# Side-chain recognition between a minibinder and a peptidase A2 domain-containing protein

Target sequence: MKNFKYKNGLLYTDIEILIENKNILVKDTIIDTGASHTIISSSYLEESDIGFNDDDTIVKASGYGGTVQYSVRKLVNKVACGDITLENIKLDFGEIDPEEKVNGLLGLDFLRNANLIIDLVDNLLIKK

Starting binder sequence: DEIIRVYIFKLNANGKPQAAIVTVIERDGIVYIHAIVIDENGKILYEALHVKKVGESEELELKV

Co-folded model of the target and the binder:
């Protein structure tokens, strides 16, 4: 179980990403069932000095608010939301919203593959 | 008419800049998508070209 925050009409949780032996904490990631893929601000790669690798690809991502954006799709070793984890998953890293400071969108690729129930009454992510 | 969009974003590797540049050209119902990633010396790390009809998926990879 993981408690998330409801504020300003949006759902937020923190996630940790293990990539290239580095742990990246992404605070206030938006839980977004309307996003097919999880996208993280590329500033987290930049800050962690993680560049483009041979297995990476450039993909089109639906941006926050429906804008078209392009991202680097990159294999990460682990994504964790509290005790809820997925390993060896591809995440997208790009610009999410040029006008807002959005750290990330946690999408259906994580939410479905982690077998989660979103409890909007108690603000909980529950592994089924 | 022709619509051209360019998307640029930056990465770093070992303290050195990299740039991703995606050029999208839409003309006569055809979409041309060119994606390139270059390092600080201009070396191409990634290149892909997609050609599709308007409304088709844009996540198809093409050979460099």
């Amino acid at each position: 179980m993981k408690n998330f925050k409801y504020k300003n009409g949006l759902l937020y949780t923190d996630i940790e990403i293990l990539i290239e032996n580095k742990n990246i904490l992404v605070k206030d990631t938006i839980i977004d069932t309307g996003a097919s893929h999880t996208i993280i601000s590329s500033s987290y790669l930049e800050e962690s000095d993680i560049g483009f690798n041979d297995d990476d690809t450039i993909v089109k991502a639906s941006g926050y608010g429906g804008t078209v954006q392009y991202s680097v799709r990159k294999l990460v070793n682990k994504v964790a939301c509290g005790d809820i984890t997925l390993e060896n998953i591809k995440l997208d890293f790009g610009e999410i919203d040029p006008e807002e400071k959005v750290n990330g969108l946690l999408g259906l690729d994580f939410l479905r593959n982690a077998n989660l129930i979103i409890d909007l009454v108690d603000n909980l992510l529950i592994k089924k | 008419d022709e619509i051209i969009r360019v998307y640029i974003f930056k990465l770093n590797a070992n303290g050195k800049p990299q740039a991703a540049i995606v050029t999208v050209i839409e003309r006569d119902g055809i979409v041309y998508i060119h994606a390139i990633v270059i390092d600080e010396n201009g070396k191409i790390l990634y290149e892909a070209l997609h050609v599709k009809k308007v409304g088709e998926s844009e996540e198809l990879e093409l050979k460099v």

The target was a peptidase A2 domain-containing protein, possibly a single domain of it. Its site offered a hydrophobic surface formed by L45, F52, I58 and Y70, with acidic residues at E46, D49 and D54 and basic ones at K60 and R73.

The 64-residue starting binder laid Y7, F9, V22 and V24 against target Y70, and L11, V37 and Y46 against target F52. The backbone of binder N12 hydrogen-bonded to that of target I50 and G51. All structures here were computed rather than measured, and every outcome is a prediction drawn from a modelled interface.

## Trial 1: Position 64

Introduced into the starting binder, V to R at position 64 produced a predicted gain in binding. The terminal valine had made no lasting contact, whereas arginine formed a salt bridge with target D54. Charge pairing probably helped, although the pose also shifted and binder Y46 moved toward target N53 and D54. This variant became the incumbent, the best design so far and the basis for further edits.

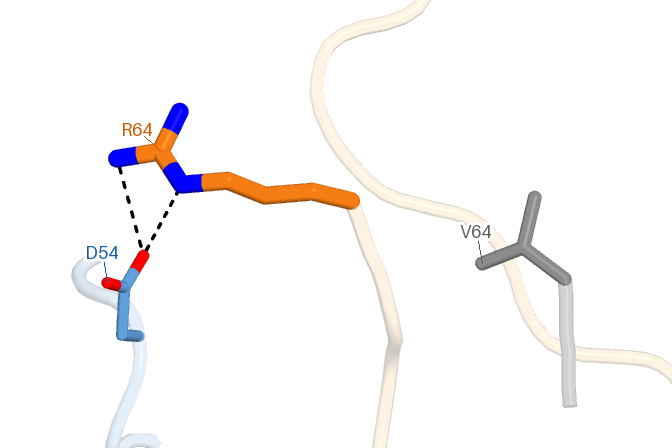
V to R at position 64 beside target D54, with the old binder laid onto the new pose, the old side chain gray, the new one orange and the target blue. Throughout, dashed lines are the polar contacts of just the one model drawn; the discussion ignores those that don't recur across predictions.

## Trial 2: Positions 14 and 59

The predicted affinity conferred by N to Y at position 14 and E to K at position 59 trailed far behind the incumbent's. Binder N14 had bonded through its backbone to target D49, while binder E59 had hydrogen-bonded to target T57 and formed a salt bridge with R73. The variant could not be placed reliably. Repulsion between lysine and target R73 was plausible, but the paired edits could not be judged separately.

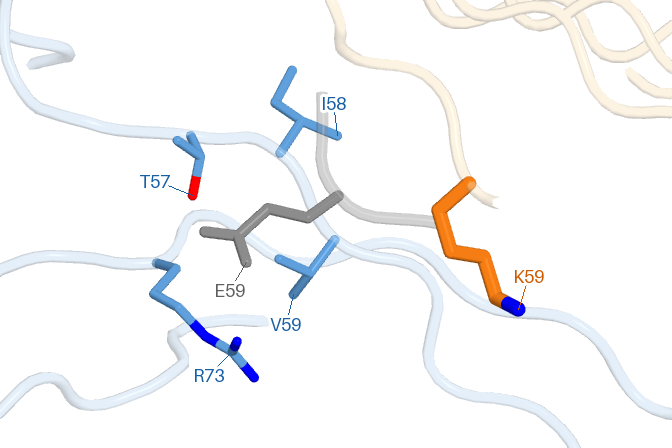
E to K at position 59, laid onto the earlier pose, with target T57, I58, V59 and R73.

## Trial 3: Position 7

Y to F at position 7 left the predicted stability of the complex about the same. Without its hydroxyl, the ring lost target V68 but still rested on Y70, suggesting that the aromatic contact was what mattered. The incumbent kept tyrosine.

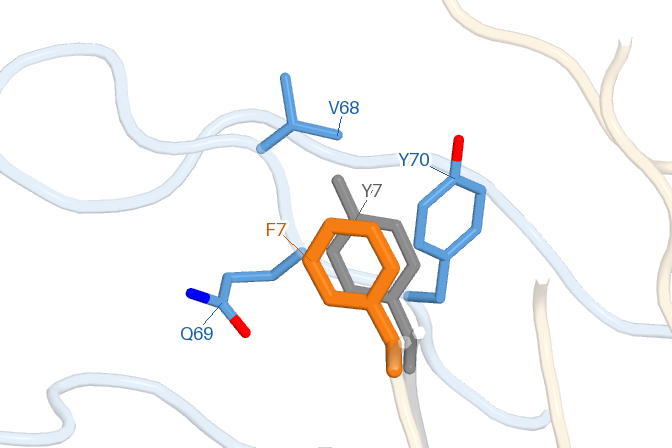
Y to F at position 7, with target V68, Q69 and Y70.

## Trial 4: Position 62

Introduced into the incumbent, L to R at position 62 produced a loss in predicted binding. Leucine had nestled against target F52 and I58; arginine found no lasting partner, and the pose shifted. A charged group was probably a poor substitute on this hydrophobic patch, and leucine stayed.

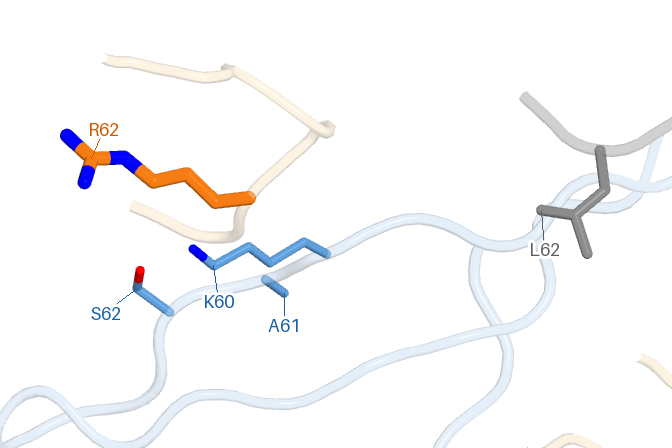
L to R at position 62, with the old binder laid onto the new pose near target K60, A61 and S62.

## Trial 5: Position 58

The computed affinity conferred by E to A at position 58 exceeded the incumbent's, and the edit was kept. Glutamate had lain against target K60 and shared a backbone hydrogen bond with it, while alanine only grazed target I58, V59 and K60. These sparser contacts did not explain the gain, though a small side chain may have fitted more easily beside the target strand.

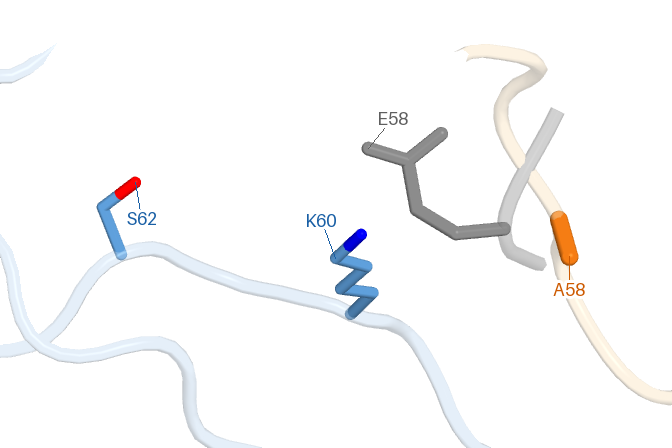
E to A at position 58, with target K60 and S62.

## Trial 6: Position 14

N to D at position 14 left the modelled complex about as stable as before. The backbone hydrogen bond to target D49 faded to a glancing contact, suggesting that this bond alone contributed little. Asparagine was retained.

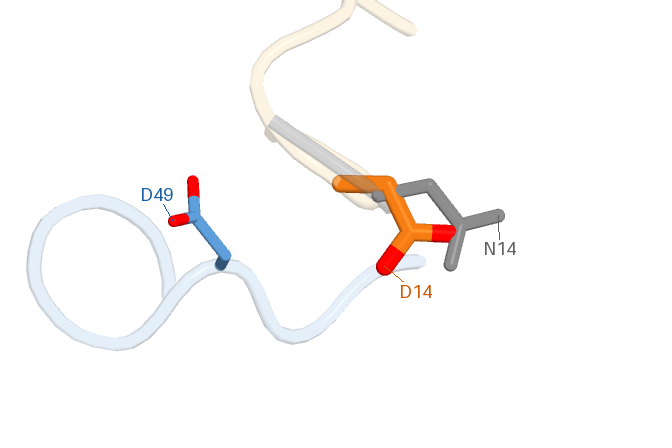
N to D at position 14, with target D49.

## Trial 7: Position 58

Placed in the incumbent, A to N at position 58 produced a large loss in predicted binding. Asparagine merely brushed target K60, the pose shifted, and binder residues 12 to 14 lost hydrogen bonds to target E46 and D49. A larger, polar side chain may have disturbed the seating of the whole binder, so alanine's small size again appeared useful.

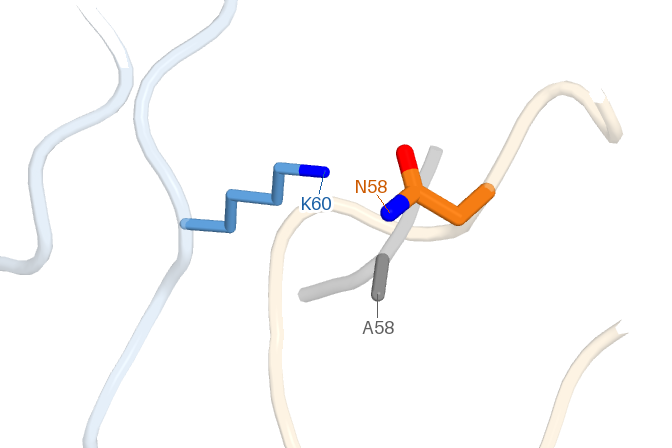
A to N at position 58 near target K60, with the old binder laid onto the new pose.

## Trial 8: Position 16

The expected affinity conferred by K to D at position 16 roughly equalled the incumbent's. Lysine had only skimmed target D49, and aspartate held no contact. The position seemed too peripheral for charge reversal to matter, and the edit was set aside.

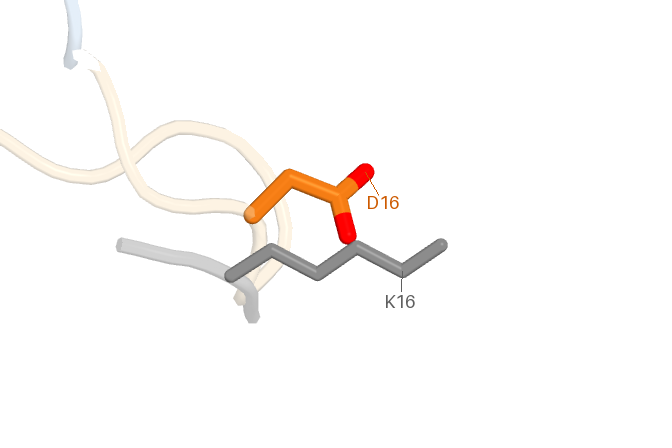
K to D at position 16, with no target residue near enough to draw.

## Trial 9: Position 22

V to Y at position 22 was predicted to destabilize the complex severely. Valine had fitted against target I58 and Y70, and the tyrosine variant yielded no trustworthy pose. The ring was probably too bulky for a space suited to a compact aliphatic group. Valine remained.

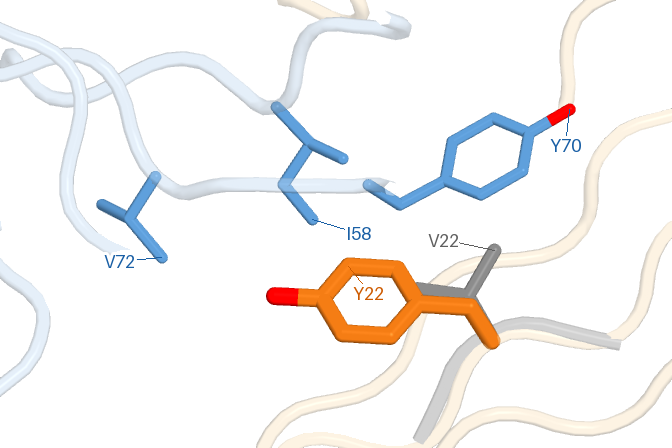
V to Y at position 22, with target I58, Y70 and V72.

## Trial 10: Position 59

Introduced into the incumbent, E to L at position 59 produced a large predicted loss in binding, with no dependable pose. Leucine might have mimicked glutamate's packing against target T57 and V59, but could supply neither the hydrogen bond to T57 nor the salt bridge to R73. Together with trial 2, this pointed to a need for the carboxylate.

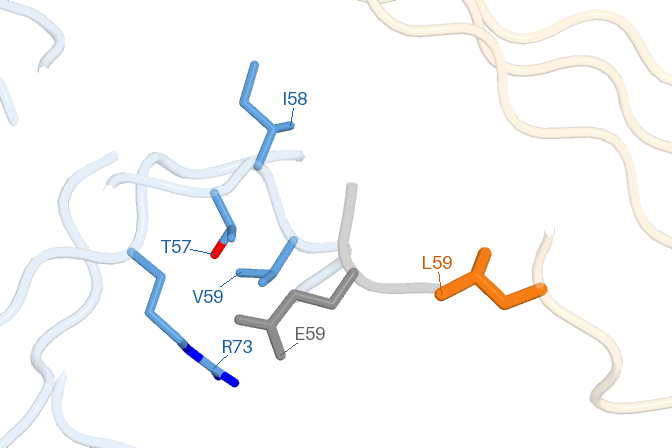
E to L at position 59, laid onto the earlier pose, with target T57, I58, V59 and R73.

## Trial 11: Position 61

The predicted affinity conferred by E to T at position 61 surpassed the incumbent's, and threonine was carried forward. Glutamate had scarcely reached target T57, whereas threonine settled against both D55 and T57. Removing a negative charge beside the target's run of aspartates may have eased this approach, although contacts also changed around binder residues 9 to 13.

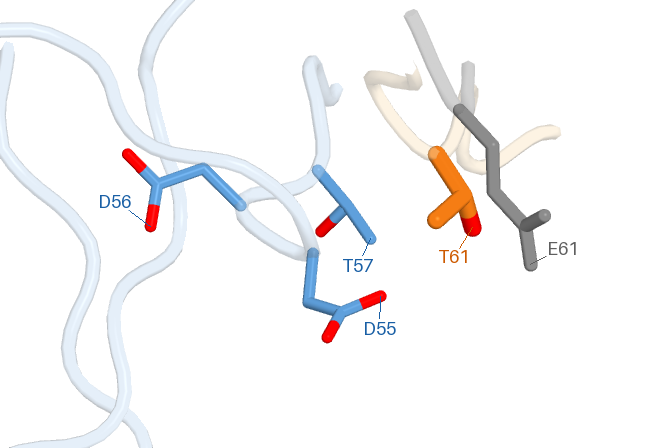
E to T at position 61, with target D55, D56 and T57.

## Trial 12: Position 52

K to S at position 52 stabilized the modelled complex and was adopted. Lysine had lacked a persistent partner, while serine hydrogen-bonded to target K60. A small, neutral hydroxyl plausibly suited that positively charged neighbour better than another lysine did.

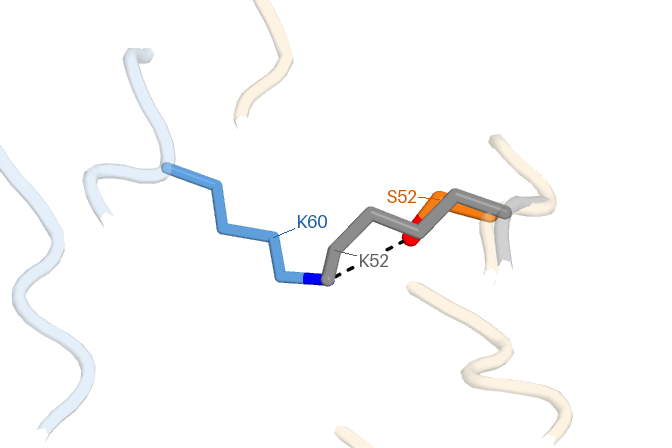
K to S at position 52 near target K60, with the old binder laid onto the new pose.

## Trial 13: Positions 12 and 60

Introduced together, N to R at position 12 and L to I at position 60 produced a gain in predicted binding, and both were kept. Arginine preserved the backbone pairing with target I50 and G51 and lay against E46 and D49, acids that complemented its charge, though asparagine's hydrogen bond to the E46 backbone was lost. Isoleucine, a residue well suited to strands, maintained leucine's packing and backbone bond with target I58. Neither edit could be credited alone.

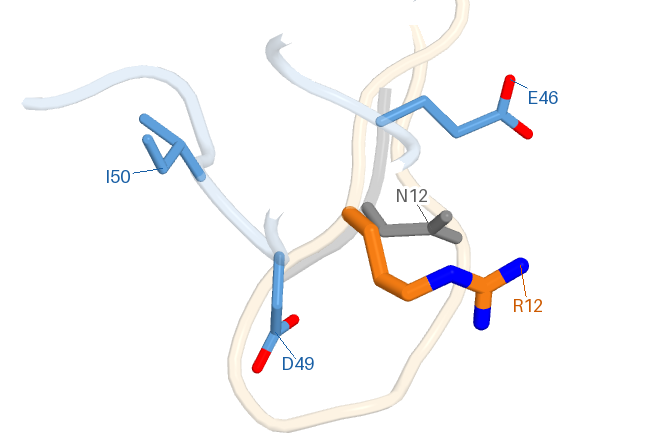
N to R at position 12, with target E46, D49 and I50.

## Trial 14: Position 10

The computed affinity conferred by K to Y at position 10 fell far below the incumbent's. Lysine had rested against target E46, which tyrosine hardly reached, and binder R12 lost its packing against target D49. A flexible, positive side chain probably matched this acidic region better than a rigid ring.

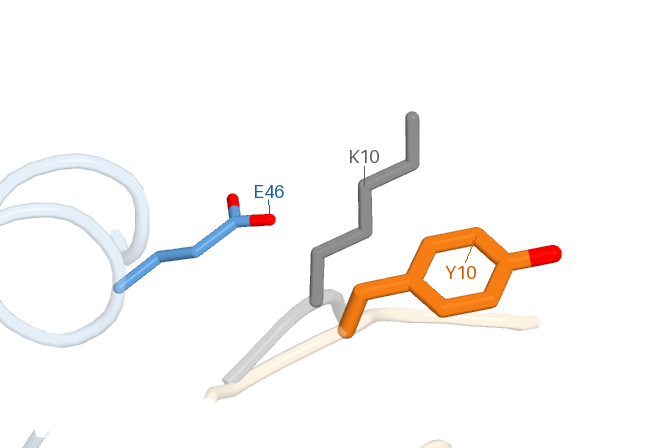
K to Y at position 10, with target E46.

## Trial 15: Position 58

A to V at position 58 was predicted to destabilize the complex. Alanine by now shared a backbone hydrogen bond with target K60. Valine kept that bond and added packing against K60, but the hydrogen bond from binder S52 to the same lysine disappeared. Even modest bulk seemed to crowd this spot, consistent with glutamate and asparagine, and alanine stayed.

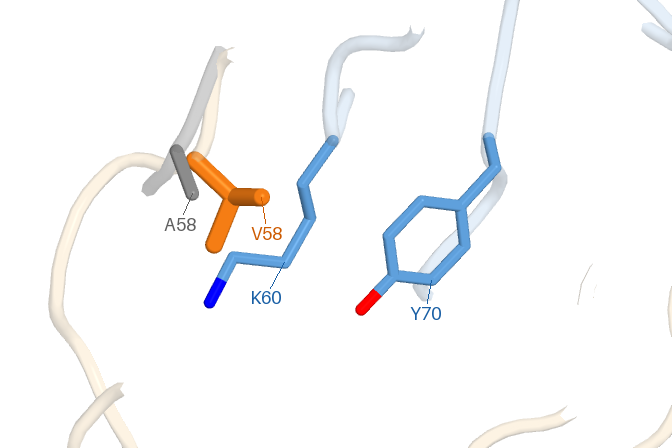
A to V at position 58, with target K60 and Y70.

## Trial 16: Position 13

Introduced into the incumbent, A to T at position 13 produced essentially no net change in predicted binding and was not kept. Both residues bonded to target D49 through the backbone, which probably left the side chain little to contribute.

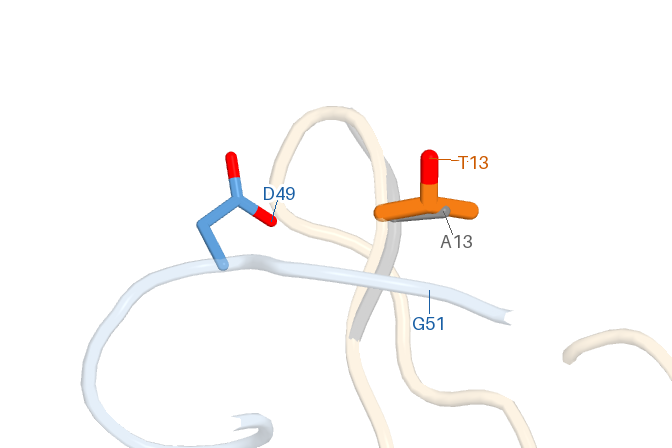
A to T at position 13, with target D49 and G51.

## Trial 17: Position 38

The modelled affinity conferred by I to V at position 38 about matched the incumbent's. Neither residue engaged the target consistently, so shortening the side chain removed no contact. The incumbent stood.

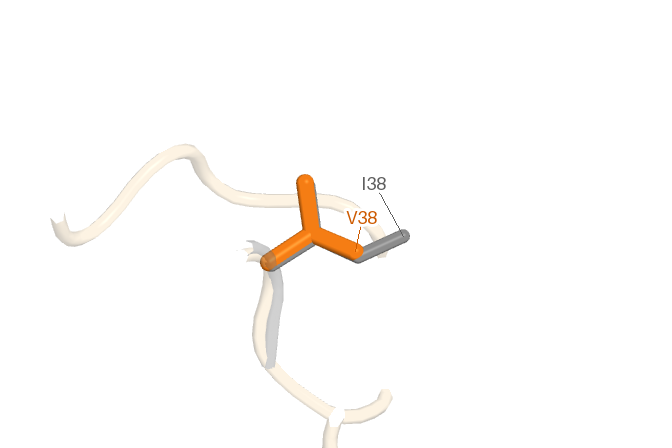
I to V at position 38, with no target residue near enough to draw.

## The best design

The incumbent from trial 13 was the best overall, with predicted binding far better than that of the starting binder. It carried the new residues R12, S52, A58, I60, T61 and R64.

Final binder sequence: DEIIRVYIFKLRANGKPQAAIVTVIERDGIVYIHAIVIDENGKILYEALHVSKVGESAEITLKR

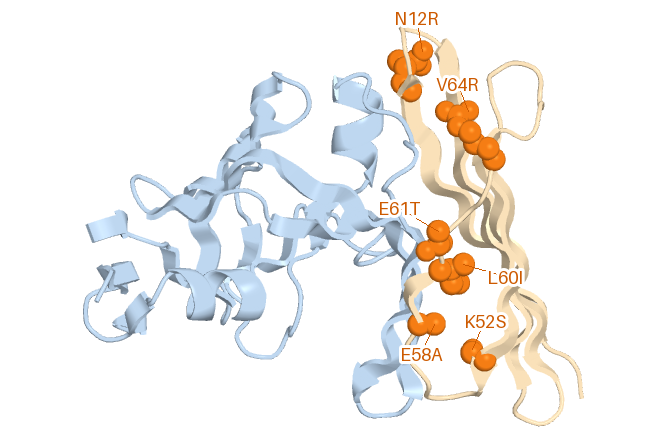
The whole final complex, with the target pale blue, the binder pale orange and side chains that differ from the start as orange spheres.

## What this target wants from a binder

The predictions favored hydrophobic cover for target F52, I58 and Y70. Aromatic rings at binder positions 7, 9 and 46 and aliphatic groups at 11, 22, 24, 33, 37, 60 and 62 supplied it, though only some of these were varied. Backbone hydrogen bonds joined binder position 12 to target I50 and G51, and binder positions 58 and 60 to target K60 and I58.

Around this surface, the models favored complementary charges: binder E59 for target R73, binder R64 for target D54, and binder K10, possibly with R12, for the acidic patch at target E46 and D49. Along the target stretch from D55 to K60, they preferred small, neutral binder residues, namely serine at 52, alanine at 58 and threonine at 61.

The predictions argued against a bulky ring at binder position 22 or 10, a charged replacement for leucine at 62, anything larger than alanine at 58, and removal of the carboxylate at 59.